The binder covers a mostly helical patch on a DUF4440 domain-containing protein from Verrucomicrobiota, where glutamates and an aspartate lie among leucines, alanines and a valine. It is a 69-residue minibinder that meets this surface with two helices.

Target sequence: MFNSPQVVLAAWLDGVNAGEADRLLELYAEGSVLVPTFSEKILNDRVGIEAYFLGLSKRGVSRVTLKEGTLNVLELANGVFALAGLYDWKFQDGELVKARFTFTVNVHKASPITHHHSSVLPRSDS

Starting binder sequence: SEEELLEEALKKLQETYMEYHERVENEETWEKMRKVLKEMRELVRESGGKNSEEILRLFREKLEEVLSQ

Here is the predicted structure of the unmutated complex.
């Protein structure tokens, strides 16, 4: 159970930044769906979601940072929120990937994330 | 440094877990593997990463036992 959707996002960022796939996995509900930036697959089980985050840690994700001022929060129902925003993925080799996300969260659940979509931003000069 | 030793040991533990993760075929086995991982993680933290080779050897042994069931 979480006090706000922002606390859920903070916990998710902390998990990625700690490189701990187990902590991240605990935030995802059974039956949740992850549409990930760094895989072609839509992930619909917790075994697959754990594998994805293990793979990101091996690739060398060093930090994910929410872009200040971009977070939008919409209440869908009592305790159920949609979040949208921008975040930057930094890798240990210096690579930076700019991405955008949505989360659907239920703050009444111990594993509050029910849906997460993440994709690369288009290039700035197309 | 002590933080670097611990961090490296935890990284090796997670890499080892990833090697075995592809062999998971059901939720019961997966849950057993996660329990073993949590136990080994505690051992690594308690030792400050100093006994990592022995802990990794034990970890592989335990994972093989779980996956052979």
């Amino acid at each position: 159970m979480f006090n706000s959707p922002q606390v859920v996002l903070a916990a998710w960022l902390d998990g990625v930044n700690a490189g701990e796939a187990d902590r991240l996995l605990e935030l995802y509900a059974e039956g949740s769906v992850l549409v990930p930036t760094f895989s072609e697959k839509i992930l619909n089980d917790r075994v697959g979601i754990e594998a994805y985050f293990l793979g990101l840690s091996k690739r060398g994700v060093s930090r994910v940072t929410l872009k200040e001022g971009t977070l939008n929060v919409l209440e869908l129902a009592n305790g159920v929120f949609a979040l949208a925003g921008l975040y930057d993925w930094k890798f240990q080799d210096g690579e930076l990937v700019k991405a955008r996300f949505t989360f659907t969260v239920n703050v009444h659940k111990a594993s509050p994330i029910t849906h997460h979509h993440s994709s690369v931003l288009p290039r700035s000069d197309s | 440094s002590e933080e670097e030793l611990l961090e490296e040991a935890l990284k090796k533990l997670q890499e080892t877990y990833m090697e075995y993760h592809e062999r998971v075929e059901n939720e019961e086995t997966w849950e057993k593997m996660r329990k073993v991982l949590k136990e080994m993680r505690e051992l690594v933290r308690e030792s400050g990463g100093k006994n990592s080779e022995e802990i990794l050897r034990l970890f592989r042994e335990k994972l093989e036992e779980v996956l052979s069931q």

Every structure and binding outcome here is computed, and none has been measured. Each round makes one or two replacements in the running best, which at first is the starting design.

## Round 1: Positions 21 and 30

Q: Is the H21M, W30S variant predicted to bind less well than the running best?

A: Yes, far less well. The binder's His21, on the first helix, rests on target Val47, Glu50, Ala51 and Leu54. Its Trp30, on the second, lies against target Leu25, Arg46, Val47 and Glu50. Both rings hydrogen-bond to Glu50, and without them no reliable complex emerges. Losing that packing and bonding is a likely cause, though the blame cannot be divided.

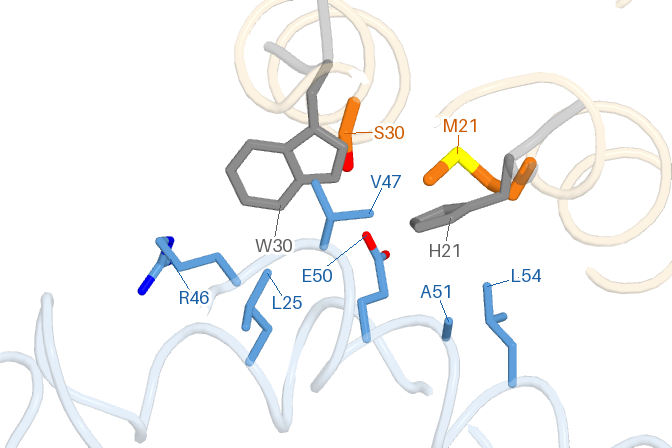
H21M and W30S near target Leu25, Arg46, Val47, Glu50, Ala51 and Leu54, with old side chains gray, new ones orange and target residues blue. Only one of the repeated predictions is pictured each time, with dashes for its possible hydrogen bonds; the text counts only contacts that most of the models share.

## Round 2: Position 17

Q: What happens to predicted binding if we go with Y17N?

A: It gets much weaker. The binder's Tyr17, on the first helix, hydrogen-bonds to target Glu50 and leans on both Glu50 and Leu54. With asparagine, the binder finds no dependable placement. This small side chain probably lacks both the reach and the broad face of tyrosine.

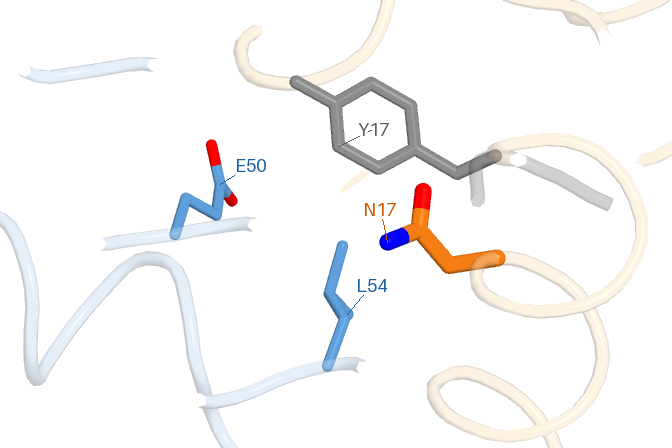
Y17N beside target Glu50 and Leu54.

## Round 3: Positions 18 and 46

Q: True or false: the M18A, E46A variant is expected to outperform the running best.

A: True, and it becomes the running best. On the first helix, the binder's Met18 touches target Leu54, Gly55 and Lys58, while alanine keeps only Leu54. Binder position 46 makes no lasting contact before or after. Binder Leu37 also settles against target Asp22, as binder Arg34 loses its salt bridge there.

Less bulk may let the helix sit more comfortably, or removing a negative charge may suit this acidic patch. Neither replacement can be credited alone.

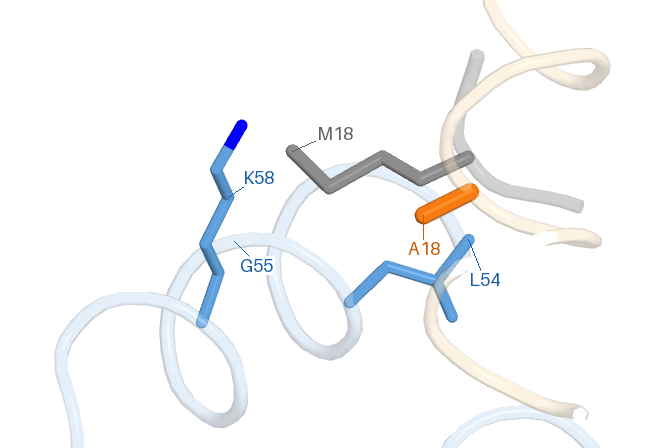
M18A with target Leu54, Gly55 and Lys58.

## Round 4: Position 21

Q: Does predicted binding rise after H21F?

A: No, it falls sharply. Phenylalanine still lies against target Glu50, Ala51 and Leu54, but it loses histidine's contact with Val47 and cannot hydrogen-bond to Glu50. Binder Gln14 also lets go of target Ala21, Leu54 and Ser57. A larger, nonpolar ring seems a poor match for a spot containing a carboxylate.

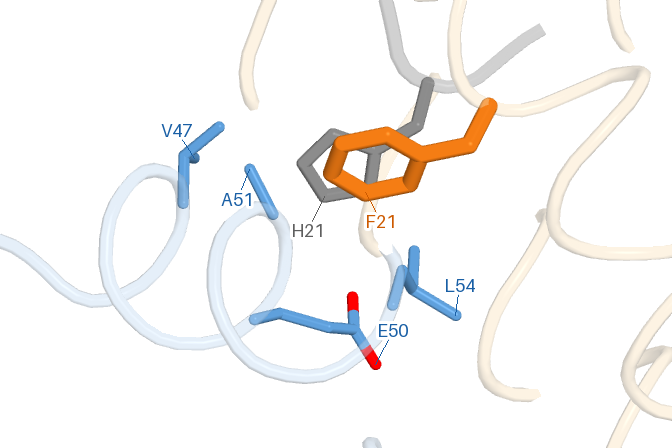
H21F among target Val47, Glu50, Ala51 and Leu54.

## Round 5: Positions 21 and 45

Q: Do H21Y and R45K together damage predicted binding?

A: They do, badly. Tyrosine keeps histidine's packing and its hydrogen bond to target Glu50, and adds another to the backbone of target Val47. On the second helix, lysine loses the salt bridge from binder Arg45 to target Glu20. Binder Gln14 drops its bonds to target Ala21 and Ser57. The bigger ring may shift the helix, but the lysine could also contribute.

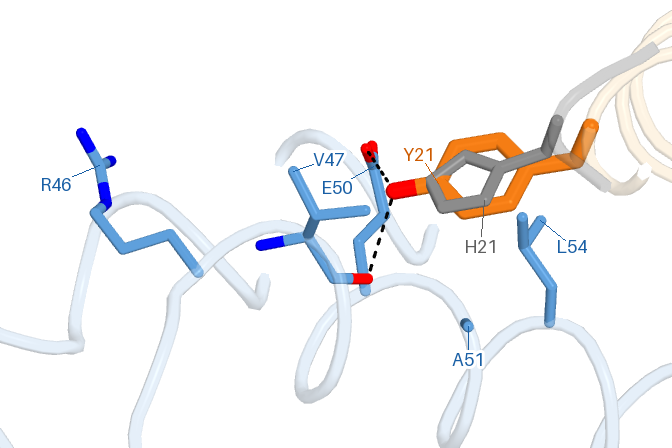
H21Y with target Arg46, Val47, Glu50, Ala51 and Leu54.

## Round 6: Position 14

Q: Would the Q14H variant be expected to bind less well than the running best?

A: No, about as well, so glutamine stays. The binder's Gln14, on the first helix, hydrogen-bonds to target Ser57 and the backbone of Gly19 and Ala21, and touches Leu54. Histidine trades all of this for contact with target Glu20. Those bonds may be worth little overall, since polar groups give up water to form them.

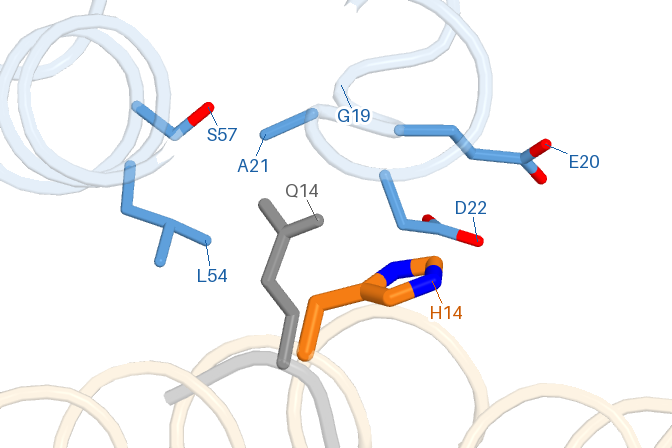
Q14H near target Gly19, Glu20, Ala21, Leu54 and Ser57.

## Round 7: Position 27

Q: What does E27R do to predicted binding?

A: It improves it, and the variant becomes the running best. The binder's Glu27, on the second helix, sits close to another negative charge, target Glu30. Arginine turns that repulsion into a salt bridge, which plausibly outweighs its own closeness to the positive target Arg46.

Elsewhere, binder Arg34 regains target Asp22 and Leu25. Binder Trp30 stops packing against target Glu50, and binder Arg45 loses its bridge to target Glu20.

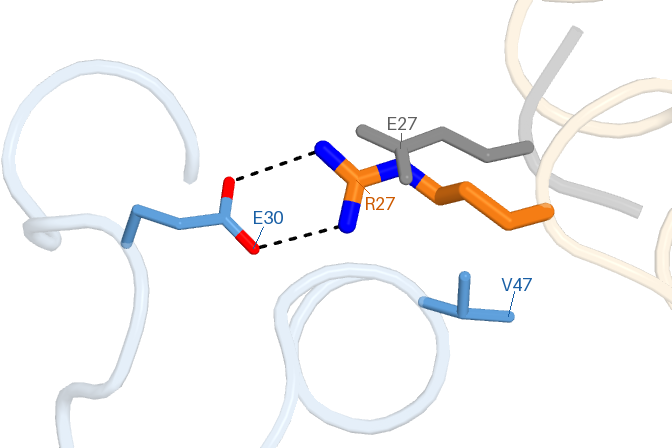
E27R beside target Glu30 and Val47.

## Round 8: Positions 17 and 21

Q: True or false: the Y17R, H21F variant is predicted to beat the running best.

A: False, it falls far behind. Arginine forms a salt bridge with target Glu50 but gives up tyrosine's packing on Glu50 and Leu54. Phenylalanine retains histidine's packing partners without the hydrogen bond. H21F fares badly by itself in round 4, so arginine's share is unclear, but the new bridge does not rescue the pair.

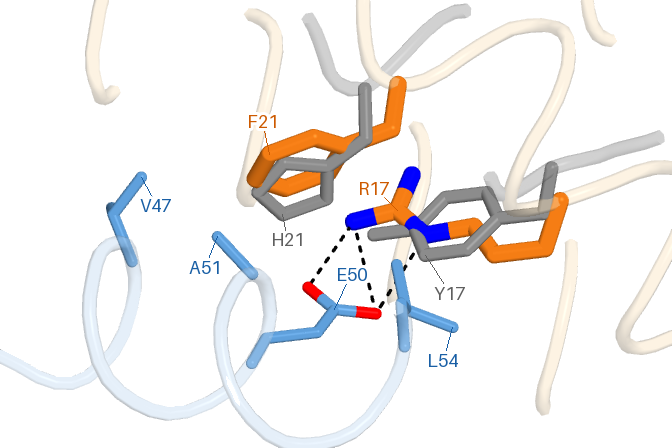
Y17R and H21F with target Val47, Glu50, Ala51 and Leu54.

## Round 9: Positions 27 and 37

Q: Is binding expected to rise after R27Q and L37I?

A: No, it falls. Glutamine only grazes target Glu30 and Val47, so arginine's salt bridge is gone. Farther along the second helix, isoleucine presses on target Asp22, which leucine merely brushes. Binder Arg34 swaps its bridge to Asp22 for a backbone hydrogen bond. Given round 7, the lost charge is the likelier cause, although isoleucine is never tested alone.

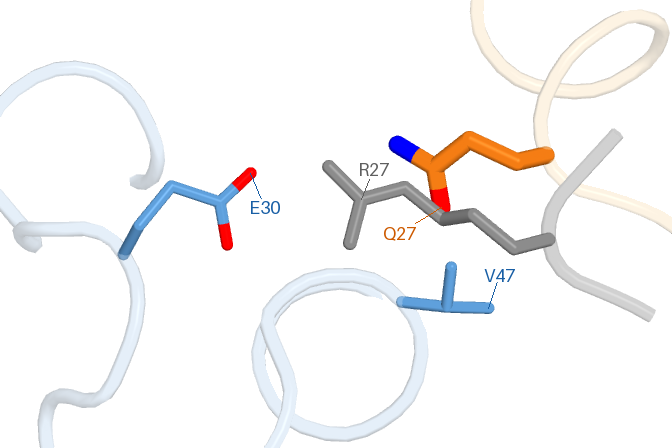
R27Q beside target Glu30 and Val47.

## Round 10: Positions 18 and 41

Q: Do A18V and R41N harm predicted binding?

A: They do, severely. Valine adds target Lys58 to alanine's contact with Leu54, while binder His21 loses its packing against target Val47 and Glu50. On the second helix, binder position 41 only skims target Asp22, whether as arginine or asparagine. The branched valine may nudge His21 out of place, or the missing positive charge may matter.

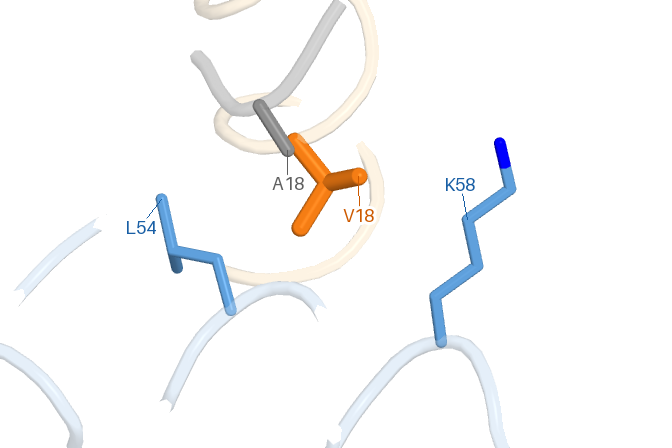
A18V with target Leu54 and Lys58.

## Round 11: Position 14

Q: Is the Q14M variant modelled to bind less well than the running best?

A: No, about equally well, and the running best stands. Methionine abandons glutamine's hydrogen bonds and its contact with target Leu54 to rest on target Glu20. Binder Arg41 gains a salt bridge to Glu20, while binder Arg34 loses its bridge to target Asp22. As in round 6, glutamine's bonds look dispensable.

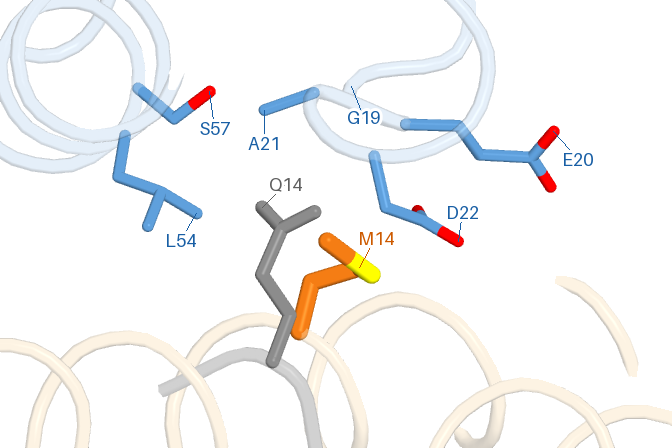
Q14M near target Gly19, Glu20, Ala21, Leu54 and Ser57.

## Round 12: Position 21

Q: What happens to predicted binding with H21K?

A: It drops steeply, and no trustworthy complex forms. Lysine could in principle pair with target Glu50, but a flexible, charged chain probably cannot fill histidine's place against target Val47, Ala51 and Leu54. Taken together, the variants here suggest that the site wants a compact, polar ring.

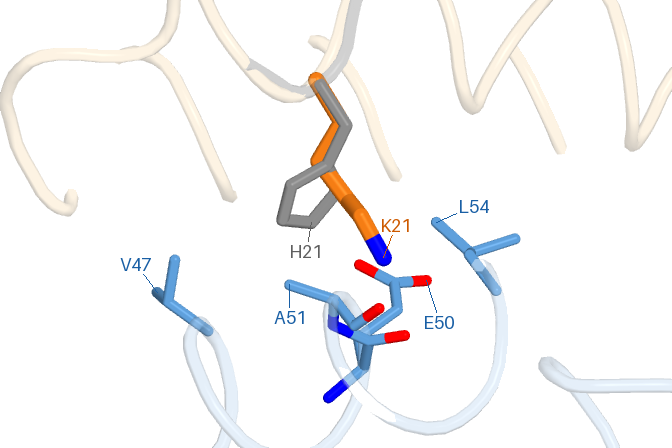
H21K laid onto the earlier design's pose, with target Val47, Glu50, Ala51 and Leu54.

## Round 13: Positions 38 and 41

Q: True or false: the K38Y, R41K variant is expected to outdo the running best.

A: False, the two roughly tie, and neither replacement is kept. The binder's Lys38, on the second helix, forms a salt bridge with target Glu26, whereas tyrosine only brushes Glu26 and Asp22. Lysine at binder position 41 bridges to target Glu20 and Asp22, improving on arginine's glancing contact. The gains and losses may cancel.

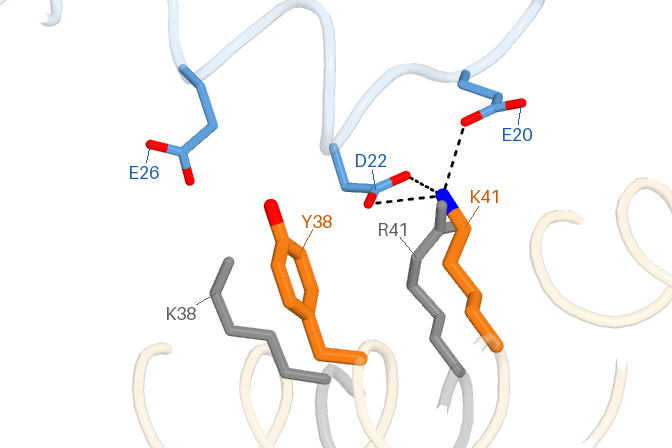
K38Y and R41K with target Glu20, Asp22 and Glu26.

## Round 14: Position 41

Q: Does computed binding go up after R41S?

A: No, it goes down a long way. Serine makes no lasting contact, and the binder adopts a different pose. The faint contact between binder Arg41 and target Asp22 does not explain so large a change. A long, positive side chain may help orient the binder over the acidic patch, which would also fit rounds 10 and 13.

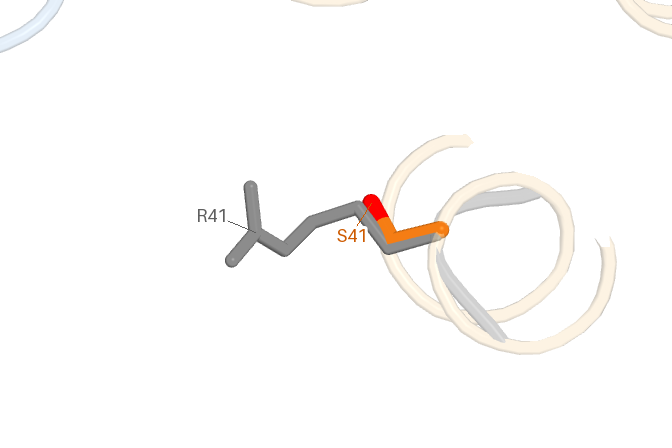
R41S with the old binder laid onto the new pose, and no target residue close enough to be drawn.

## Round 15: Positions 14 and 30

Q: Do Q14F and W30R hurt predicted binding?

A: They do, greatly, leaving no convincing placement. Phenylalanine cannot make the hydrogen bonds of binder Gln14. Arginine removes the ring of binder Trp30, which covers target Leu25, Arg46 and Val47 and bonds to Glu50. Since position 14 tolerates other changes, losing tryptophan is the stronger suspect, though this pair cannot prove it.

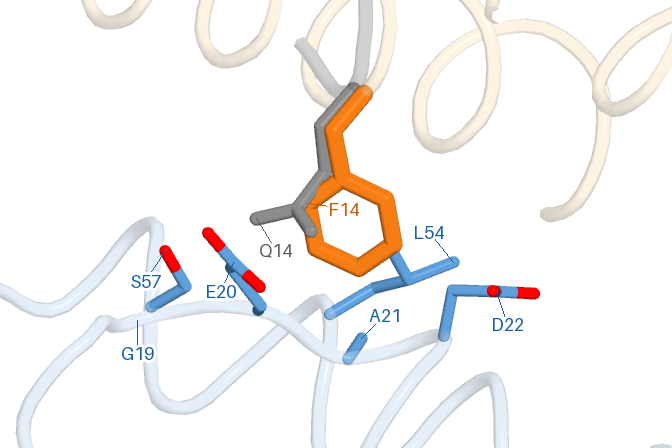
Q14F laid onto the earlier design's pose, near target Gly19, Glu20, Ala21, Leu54 and Ser57.

## Round 16: Positions 27 and 38

Q: Is the R27H, K38E variant predicted to bind less well than the running best?

A: Yes, much less well. Histidine scarcely reaches target Glu30, losing arginine's salt bridge. Glutamate gives up lysine's bridge to target Glu26 and puts a negative charge near target Asp22. Binder Arg34 also slips from target Asp22 and Leu25. Both replacements plausibly worsen the charge match.

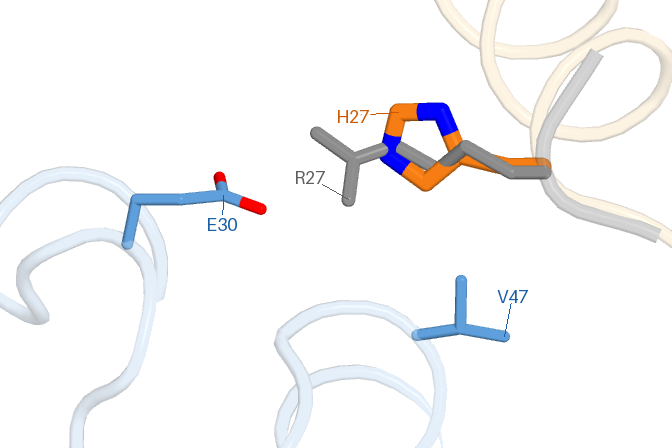
R27H beside target Glu30 and Val47.

## Round 17: Position 17

Q: How does predicted binding respond to Y17K?

A: It weakens greatly, and the binder has no reliable placement. Lysine offers target Glu50 an opposite charge, but lacks tyrosine's flat surface against Glu50 and Leu54. Along with the asparagine and arginine variants, this suggests that a polar partner for Glu50 is not enough without the ring.

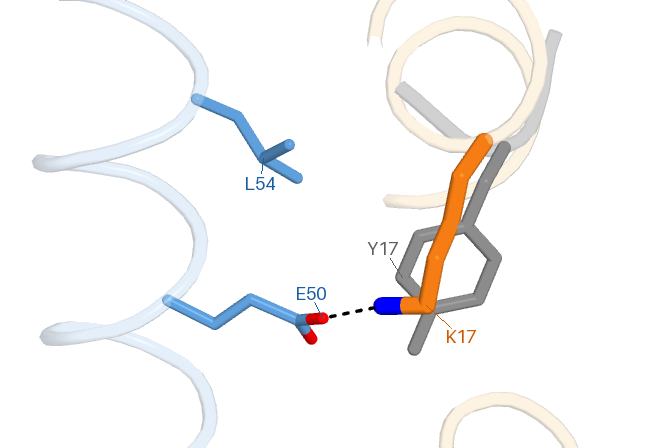
Y17K beside target Glu50 and Leu54.

## Round 18: Position 34

Q: True or false: the R34L variant is expected to surpass the running best.

A: False, it does far worse and yields no credible complex. The binder's Arg34, on the second helix, forms salt bridges with target Asp22, Glu26 and Glu50 while lying against Leu25. Leucine might manage the packing, but it probably leaves those clustered acids without a counter-charge.

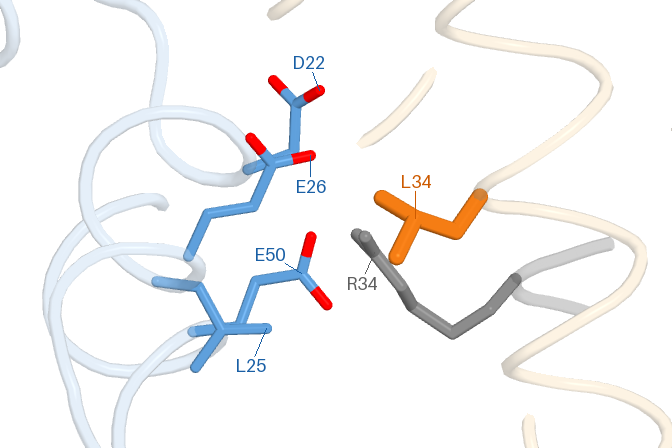
R34L among target Asp22, Leu25, Glu26 and Glu50.

## What the target wants

The best design comes from round 7 and carries M18A, E27R and E46A. It is predicted to bind far better than the starting design, with a confidently modelled interface.

Final binder sequence: SEEELLEEALKKLQETYAEYHERVENRETWEKMRKVLKEMRELVRASGGKNSEEILRLFREKLEEVLSQ

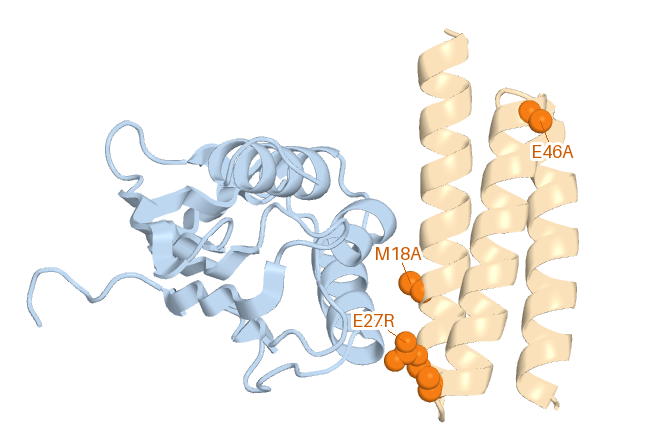
The whole final complex, with the target pale blue, the binder pale orange and side chains that differ from the start as orange spheres.

The predictions favor surrounding target Glu50 with side chains that both bond and pack. In the binder, that means the hydroxyl-bearing ring of Tyr17, the compact polar ring of His21 and the charge of Arg34. The broad ring of Trp30 appears to belong with them, although it is only replaced alongside other residues.

Along the second helix, they favor positive charge: arginine at binder position 27 for target Glu30, and arginine or possibly lysine at 41, near target Asp22. Binder Lys38 pairs with target Glu26, but may be dispensable when position 41 compensates. On the first helix, alanine at 18 looks suitable, though its benefit is not separated from E46A, and position 14 accepts glutamine, histidine or methionine.

The predictions argue against acids facing the acidic patch, short neutral side chains at binder position 41, larger rings at 21, and trading the central rings for flexible positive chains. Extra contacts alone are a poor guide, since several variants gain one and are still predicted to bind much more weakly.